# Designing an antibody Fv against ribosomal protein uL29

The target is large ribosomal subunit protein uL29 from Candidatus Roizmanbacteria.

Target sequence: MRKIINEIKKKSITELENETVNLRNELAKLKLESAVNQVKDTNIIMKKRKELAVVLTILGQKKEIEKINNLNETS

Starting Fv, numbered sequentially along each chain: VH: QVQLQQSGAELVRPGASVTLSCKASGYTDPLFVIHWVKQTPVHGLEWIGTILILSGFTAYNQKFKGKAILTAGKSSSTAYMELRSLTSEDSAVYYCTGDEEEDEYWGQGTLVTVSA VL: DVVMTQTPLSLPVSLGDQASISCRSSQSLVDSKGNNFLHWYLQKPGQSPNLLIYKASNRASGVPDRFSGSGSGTDFTLKISRVEAEDLGVYFCSQDLDEVETFGGGTKLEIK

Folding the sequences together gives this model.
Amino acid sequence: MRKIINEIKKKSITELENETVNLRNELAKLKLESAVNQVKDTNIIMKKRKELAVVLTILGQKKEIEKINNLNETS
Amino acid sequence: QVQLQQSGAELVRPGASVTLSCKASGYTDPLFVIHWVKQTPVHGLEWIGTILILSGFTAYNQKFKGKAILTAGKSSSTAYMELRSLTSEDSAVYYCTGDEEEDEYWGQGTLVTVSA
Amino acid sequence: DVVMTQTPLSLPVSLGDQASISCRSSQSLVDSKGNNFLHWYLQKPGQSPNLLIYKASNRASGVPDRFSGSGSGTDFTLKISRVEAEDLGVYFCSQDLDEVETFGGGTKLEIK
Repeated sequence: MRKIINEIKKKSITELENETVNLRNELAKLKLESAVNQVKDTNIIMKKRKELAVVLTILGQKKEIEKINNLNETS
Repeated sequence: QVQLQQSGAELVRPGASVTLSCKASGYTDPLFVIHWVKQTPVHGLEWIGTILILSGFTAYNQKFKGKAILTAGKSSSTAYMELRSLTSEDSAVYYCTGDEEEDEYWGQGTLVTVSA
Repeated sequence: DVVMTQTPLSLPVSLGDQASISCRSSQSLVDSKGNNFLHWYLQKPGQSPNLLIYKASNRASGVPDRFSGSGSGTDFTLKISRVEAEDLGVYFCSQDLDEVETFGGGTKLEIK
């Protein structure tokens, strides 16, 4: 978990927004493949969900920080 | 400088619960994260889980889910770990650790001894 | 989980000797950018672990240049060119490429 968090913290809001789209697309593909007939690594879906949760959490916190900074600029 | 100050040693009975604390100071990262690590002679070092202090977001090693419960006090900058239904297998030194930029910081450790 | 295997378990040395410690992982520790997420720690007696080497070969702040890390993929080595008394303790490798961070069993560096 240490690497995942440290890498995500370095990314911009735009990069993280793109990453959420990519992770959601990957999850949709994996769920479709599992439903068709193949479950070789059941842990991959769980790992991608955990990664998405971390990205969404850090993205939300970065947006809150940006919101505060933008208020300071208009003052 | 970042400092992680852990609570003192615990002597507890089997079946009880205990809550350990880790107070973080000197960090500037609003995304500061605390990781909890268990050390025993038999299993060595094991990652237990991770908490983002300001949001309360947690991630667990599946091995410790149900055993460990991570919480945080945002205003106190303190991470907490509750260990439930203690057994002799829970006797260990428990560390908190975190990163600021490229530097890694460790608490001094908390010894938990589970004895009948 | 990624299994980390260290050898030797115990490494007796004389002061001034060169020391070499091996760490092998059950899976590749290289990310898509080519970085190896393998780290080395020293735990001195009565202390918490301290980061020594990060990403296979980078020395942490304040770590003397007699410490060097090498290797890639699944096979990694820590070398100490001239062992000093302050270097004694237990060395651990770790990986954090996987979401579950895992550690080697440790190598005790001790005086002959």

All structures and binding outcomes here are computed predictions rather than measurements.

## Design 1: heavy-chain F57I, light-chain D96Y

True or false: this design is predicted to bind less tightly than the parent sequence, meaning the best design so far.

Result: True, far less tightly in the prediction. In the parent sequence, heavy-chain F57 in CDR-H2 rests against target A53, V54 and T57, and light-chain D96 in CDR-L3 touches target K3. The edited Fv cannot be placed reliably, so neither loss can be singled out. Both edits are dropped.

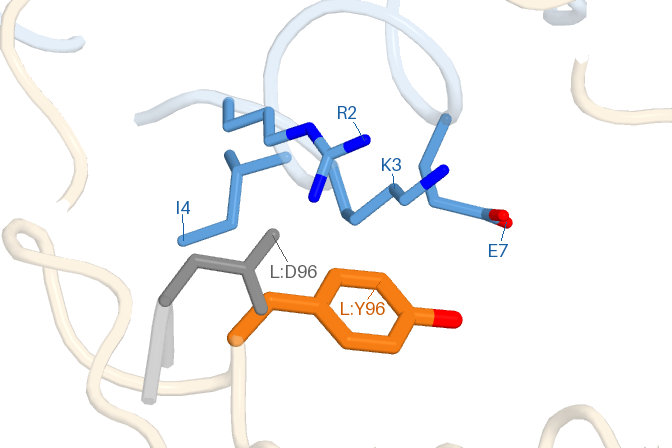
Light-chain D96Y near target R2, K3, I4 and E7, with the old side chain gray, the new one orange and target residues blue. Here and below, any dashes link polar atoms that lie close in one sampled model; the discussion ignores those that don't recur across predictions.

## Design 2: heavy-chain L52F/F57W

Is this design predicted to bind more tightly than the parent sequence?

Result: Yes, more tightly in the model. In CDR-H2, L52 only grazes target T57, I58 and Q61, whereas F52 settles against I58 and Q61. W57 keeps target V54 and T57 but loses A53. Larger aromatic rings probably cover this helix face better, though the edits are not tested separately. Both enter the parent sequence.

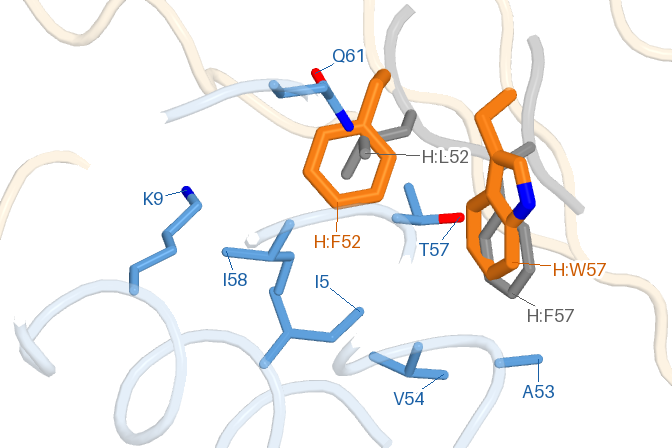
Heavy-chain L52F/F57W beside target A53, V54, T57, I58 and Q61.

## Design 3: heavy-chain D99N, light-chain V30L

For predicted binding, is this design an upgrade or a downgrade?

Result: A predicted downgrade. Heavy-chain D99 in CDR-H3 forms a salt bridge with target R2 and a hydrogen bond with target N6. Neutral N99 merely touches N6, which suggests that the charge matters. Light-chain position 30 has no lasting target contact either way. The parent sequence stays.

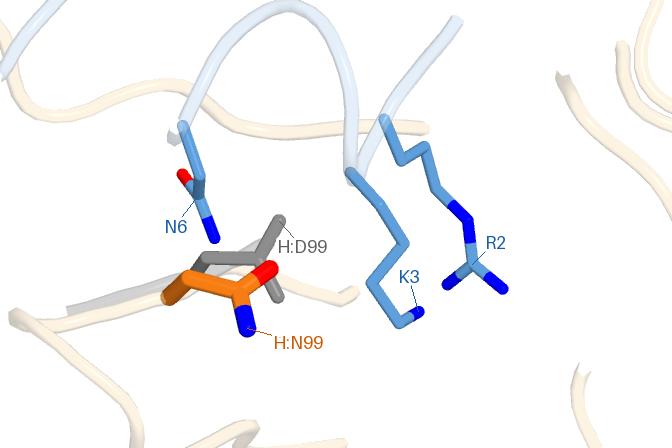
Heavy-chain D99N near target R2, K3 and N6.

## Design 4: heavy-chain F52T, light-chain K55H

Do these edits make the Fv stick better in the model?

Result: No, predicted binding worsens. Small heavy-chain T52 loses target I58 and hardly reaches Q61. In CDR-L2, light-chain H55 gives up the salt bridge that K55 makes with target E7, as expected of a shorter, mostly neutral side chain. Either loss could be responsible, and neither edit is kept.

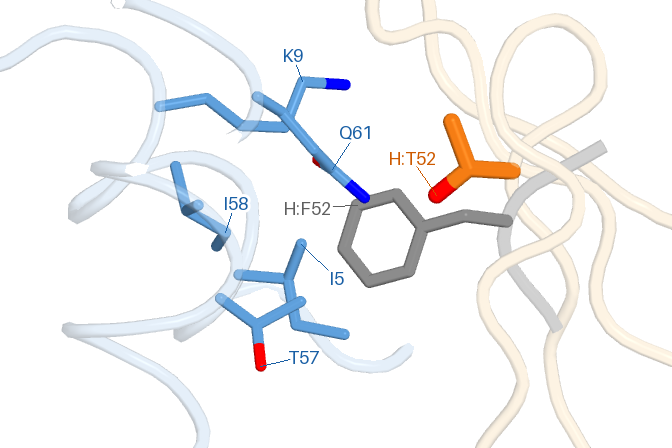
Heavy-chain F52T near target T57, I58 and Q61.

## Design 5: heavy-chain F52D, light-chain E99W

What is the net effect of these edits on predicted binding?

Result: A net loss in predicted binding. Heavy-chain D52 hydrogen-bonds to target Q61 but abandons hydrophobic I58. In CDR-L3, light-chain W99 trades a salt bridge with target K50 for packing against I4, I8, E51 and V54 and a backbone hydrogen bond to R2. The whole Fv also shifts, blurring the cause. Both edits are discarded.

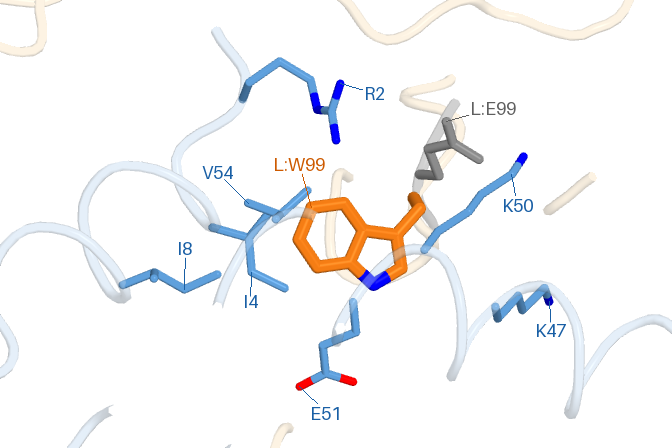
Light-chain E99W among target R2, I4, I8, K50, E51 and V54.

## Design 6: heavy-chain D99P/E104D

True or false: this design is expected to bind less tightly than the parent sequence.

Result: True, predicted binding is weaker. P99 still touches target R2 and hydrogen-bonds to N6 through its backbone, but cannot form a salt bridge. Shorter D104 keeps the bridges to target R2 and K3 while losing packing against R2. Removing the acid at 99 again looks costly. The parent sequence stands.

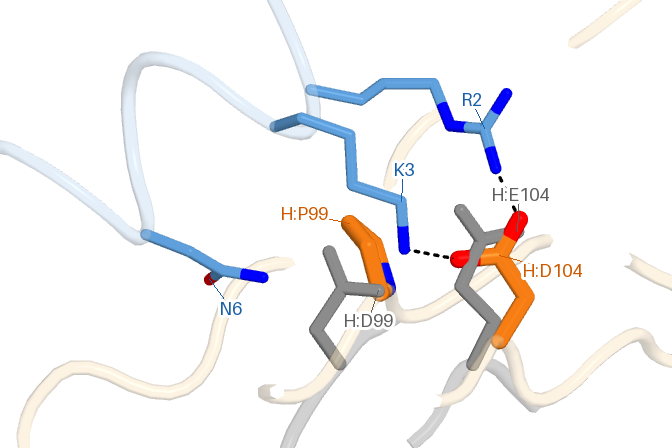
Heavy-chain D99P/E104D beside target R2, K3 and N6.

## Design 7: heavy-chain F52N, light-chain F37Y

Does the model have this design binding more tightly than the parent sequence?

Result: No, it is predicted to bind far less tightly. Heavy-chain N52 loses target I58 and only brushes Q61. In CDR-L1, light-chain Y37 contacts target K3, I4 and E7 just as F37 does. Losing the ring at 52 is the likelier cause, but the contacts do not explain the size of the drop. Neither edit is retained.

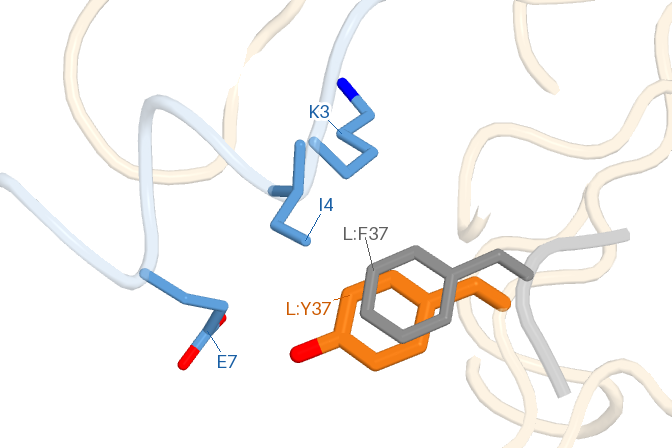
Light-chain F37Y against target K3, I4 and E7.

## Design 8: heavy-chain D29G/V33G

Are these edits an upgrade or a downgrade for modelled binding?

Result: A downgrade in the model. In CDR-H1, G29 loses the salt bridge from D29 to target K9. V33 only skims target I5 and K9, and G33 keeps just a faint K9 contact. Glycines may also loosen the loop. The parent sequence is unchanged.

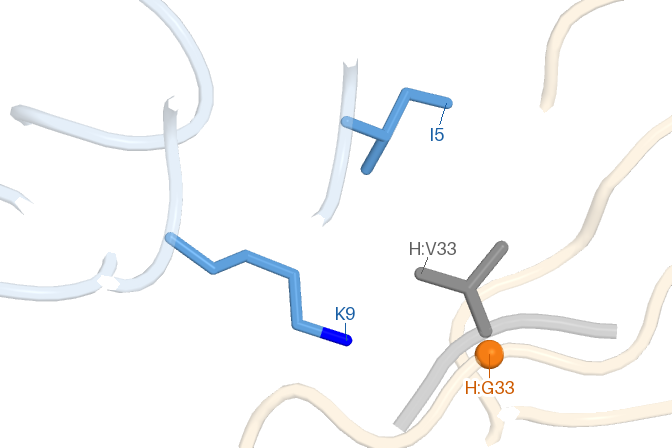
Heavy-chain V33G near target I5 and K9.

## Design 9: heavy-chain T97E/D99L

Would you expect these edits to help the Fv hold the target?

Result: No, computed binding gets worse. In CDR-H3, E97 replaces the hydrogen bond from T97 to target R2 with a salt bridge. L99, however, loses the polar bonds to target R2 and N6, and heavy-chain E102 ends up near like-charged target E7. An acid at 97 apparently cannot offset these changes. Both edits are dropped.

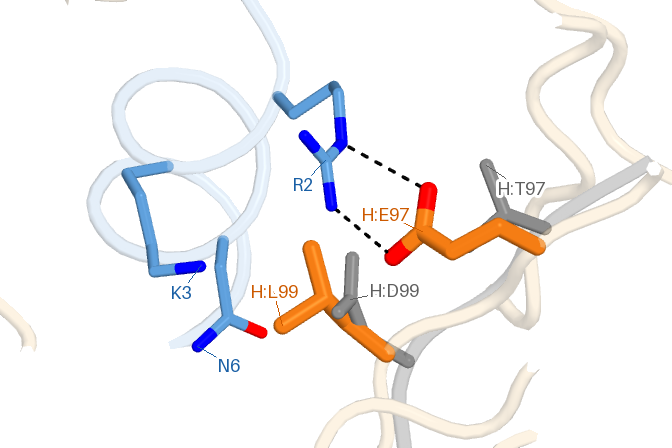
Heavy-chain T97E/D99L near target R2, K3 and N6.

## Design 10: heavy-chain T97Q, light-chain L97D

On balance, what do these edits do to computed binding?

Result: A predicted net loss. Heavy-chain Q97 loses the hydrogen bond to target R2 and scarcely contacts it. Light-chain D97 exchanges a slight touch on target I4 for a salt bridge with K3. Compact threonine may fit beside R2 better than longer side chains do. The parent sequence stays.

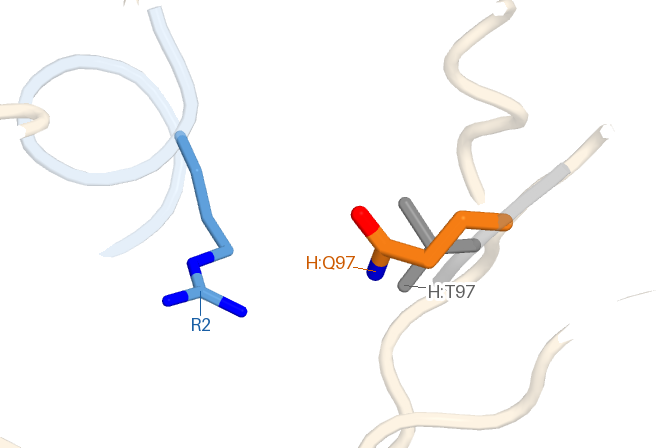
Heavy-chain T97Q beside target R2.

## Design 11: heavy-chain D29V/W57R

True or false: the model gives this design weaker binding than the parent sequence.

Result: True, it is predicted to bind less tightly. V29 loses the salt bridge to target K9. R57 hydrogen-bonds to target T57 but leaves V54, whose nonpolar surface probably suits a ring better than a charge. Either edit could account for the loss, and neither is kept.

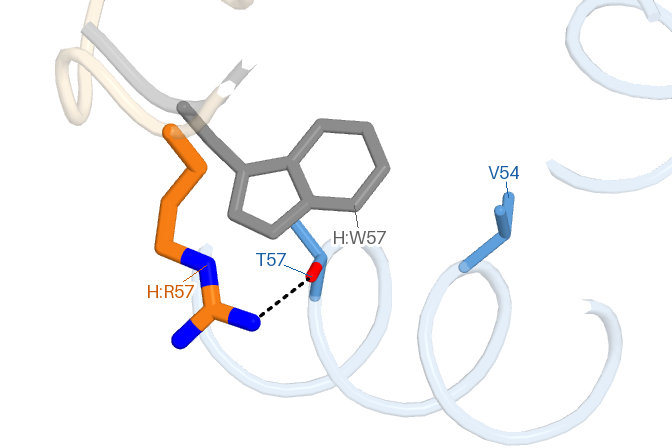
Heavy-chain W57R near target V54 and T57.

## Design 12: heavy-chain S55A, light-chain E101Y

Is tighter binding predicted for this design than for the parent sequence?

Result: No, predicted binding is looser. In CDR-H2, heavy-chain A55 lacks the hydroxyl that bonds to target Q61, and heavy-chain F52 also loses Q61. In CDR-L3, light-chain E101 hardly meets target R2, whereas Y101 hydrogen-bonds to it and packs against M1 and R2. Losses along the helix may outweigh these gains. Both edits are discarded.

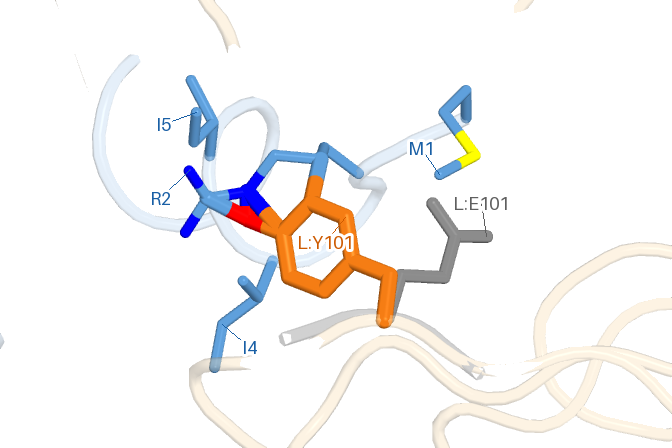
Light-chain E101Y beside target M1, R2, I4 and I5.

## Design 13: heavy-chain T50L, light-chain N35I

Does the prediction make this design an upgrade or a downgrade?

Result: A predicted upgrade. Heavy-chain L50 in CDR-H2, like T50, only grazes target M1 and I5, and light-chain position 35 in CDR-L1 makes no consistent contact before or after. Elsewhere, light-chain D96 gains a hydrogen bond to the backbone of target I4, but the contacts offer no clear explanation. Both edits join the parent sequence.

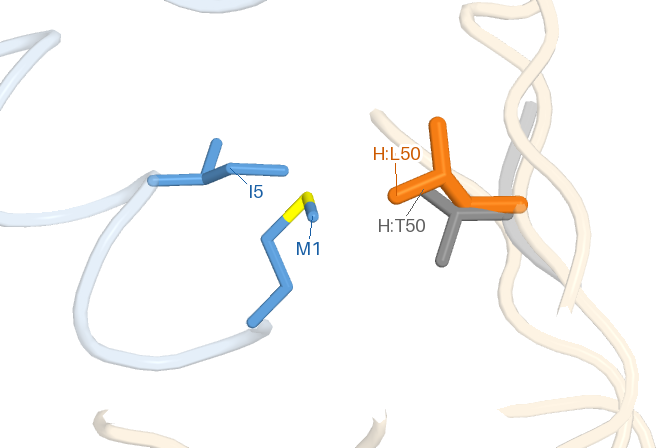
Heavy-chain T50L near target M1 and I5.

## Design 14: heavy-chain D29W, light-chain D96L

Do these edits improve the Fv's predicted grip?

Result: No, they weaken predicted binding. Heavy-chain W29 lies against target K9 without the salt bridge. Light-chain D96 hydrogen-bonds to the target backbone from M1 through I4, whereas L96 only packs against R2. Aspartate suits the exposed backbone amides at the start of a helix, a role leucine cannot fill. The parent sequence stands.

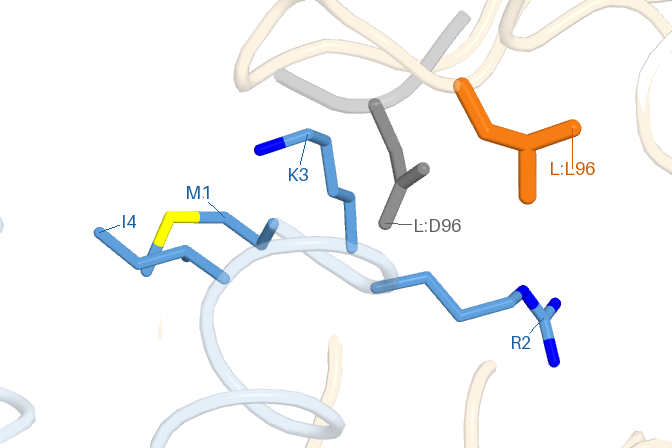
Light-chain D96L near target M1, R2, K3 and I4.

## Design 15: light-chain L97F/E99W

What net change in binding is predicted for these edits?

Result: Essentially none is predicted. F97 remains marginal, brushing target K47 as well as I4. W99 gives up the salt bridge to target K50 but packs against M1, K50 and V54, perhaps an even trade. The edits are not carried forward.

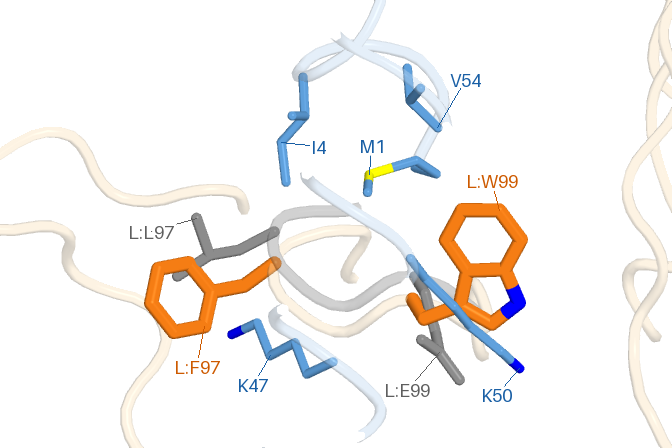
Light-chain L97F/E99W near target M1, I4, K47, K50 and V54.

## Design 16: heavy-chain L50M, light-chain E99T

True or false: this design is predicted to bind less tightly than the parent sequence.

Result: False; it binds more tightly in the model. Flexible heavy-chain M50 packs against target I5, which L50 only skims. Light-chain T99 loses the salt bridge to target K50 but touches K47 and K50, and its backbone hydrogen-bonds to R2. Heavy-chain T97 and D99 lose their polar bonds to R2, while heavy-chain H35 engages target M1. The target's N-terminus seems to sit differently, and neither edit can take sole credit. Both are kept.

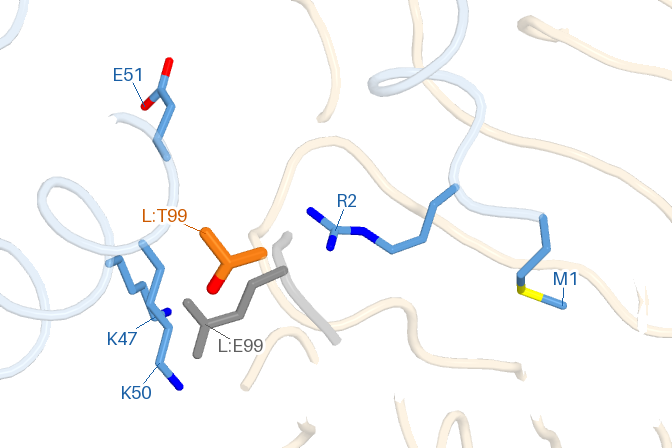
Light-chain E99T near target M1, R2, K47, K50 and E51.

## What this target wants from a binder

The best design is Design 16, carrying heavy-chain T50M/L52F/F57W and light-chain N35I/E99T. Its interface is confidently modelled, and its predicted binding is far better than that of the starting Fv.

Final sequence: VH: QVQLQQSGAELVRPGASVTLSCKASGYTDPLFVIHWVKQTPVHGLEWIGMIFILSGWTAYNQKFKGKAILTAGKSSSTAYMELRSLTSEDSAVYYCTGDEEEDEYWGQGTLVTVSA VL: DVVMTQTPLSLPVSLGDQASISCRSSQSLVDSKGINFLHWYLQKPGQSPNLLIYKASNRASGVPDRFSGSGSGTDFTLKISRVEAEDLGVYFCSQDLDTVETFGGGTKLEIK

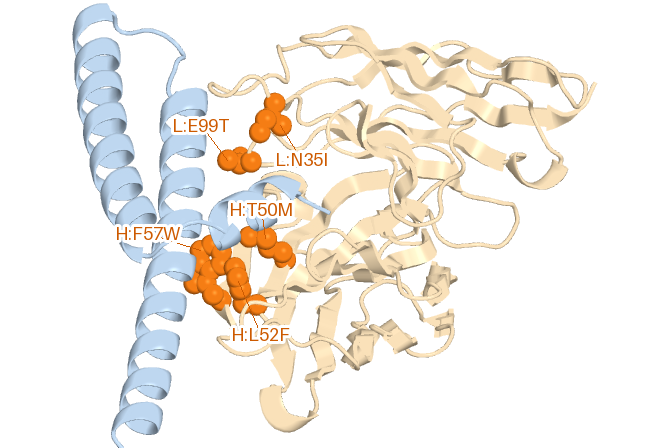
The final complex, with the target pale blue, the binder pale orange and side chains that differ from the start as orange spheres.

Because the edits come in pairs, preferences at single positions are inferences. Along the target helix from A53 to Q61, the predictions favor aromatic rings at heavy-chain 52 and 57, with heavy-chain S55 hydrogen-bonding to Q61. Heavy-chain P30 and L31 extend the packing to target I65, and a hydrophobic residue at heavy-chain 50 suits target I5.

Around the target's basic N-terminal region, they favor keeping acids: heavy-chain D99 and E104 for K3, heavy-chain D29 for K9, and light-chain D96 for the exposed backbone. Light-chain K55 complements target E7, and compact heavy-chain T97 fits beside M1. Light-chain 99 does not appear to need a charge, and threonine is favored there alongside heavy-chain M50.

The predictions disfavor small polar residues at heavy-chain 52, nonaromatic residues at heavy-chain 57, and replacing the aspartates at heavy-chain 29 and 99 or light-chain 96. A new contact in one place often fails to repay one lost elsewhere.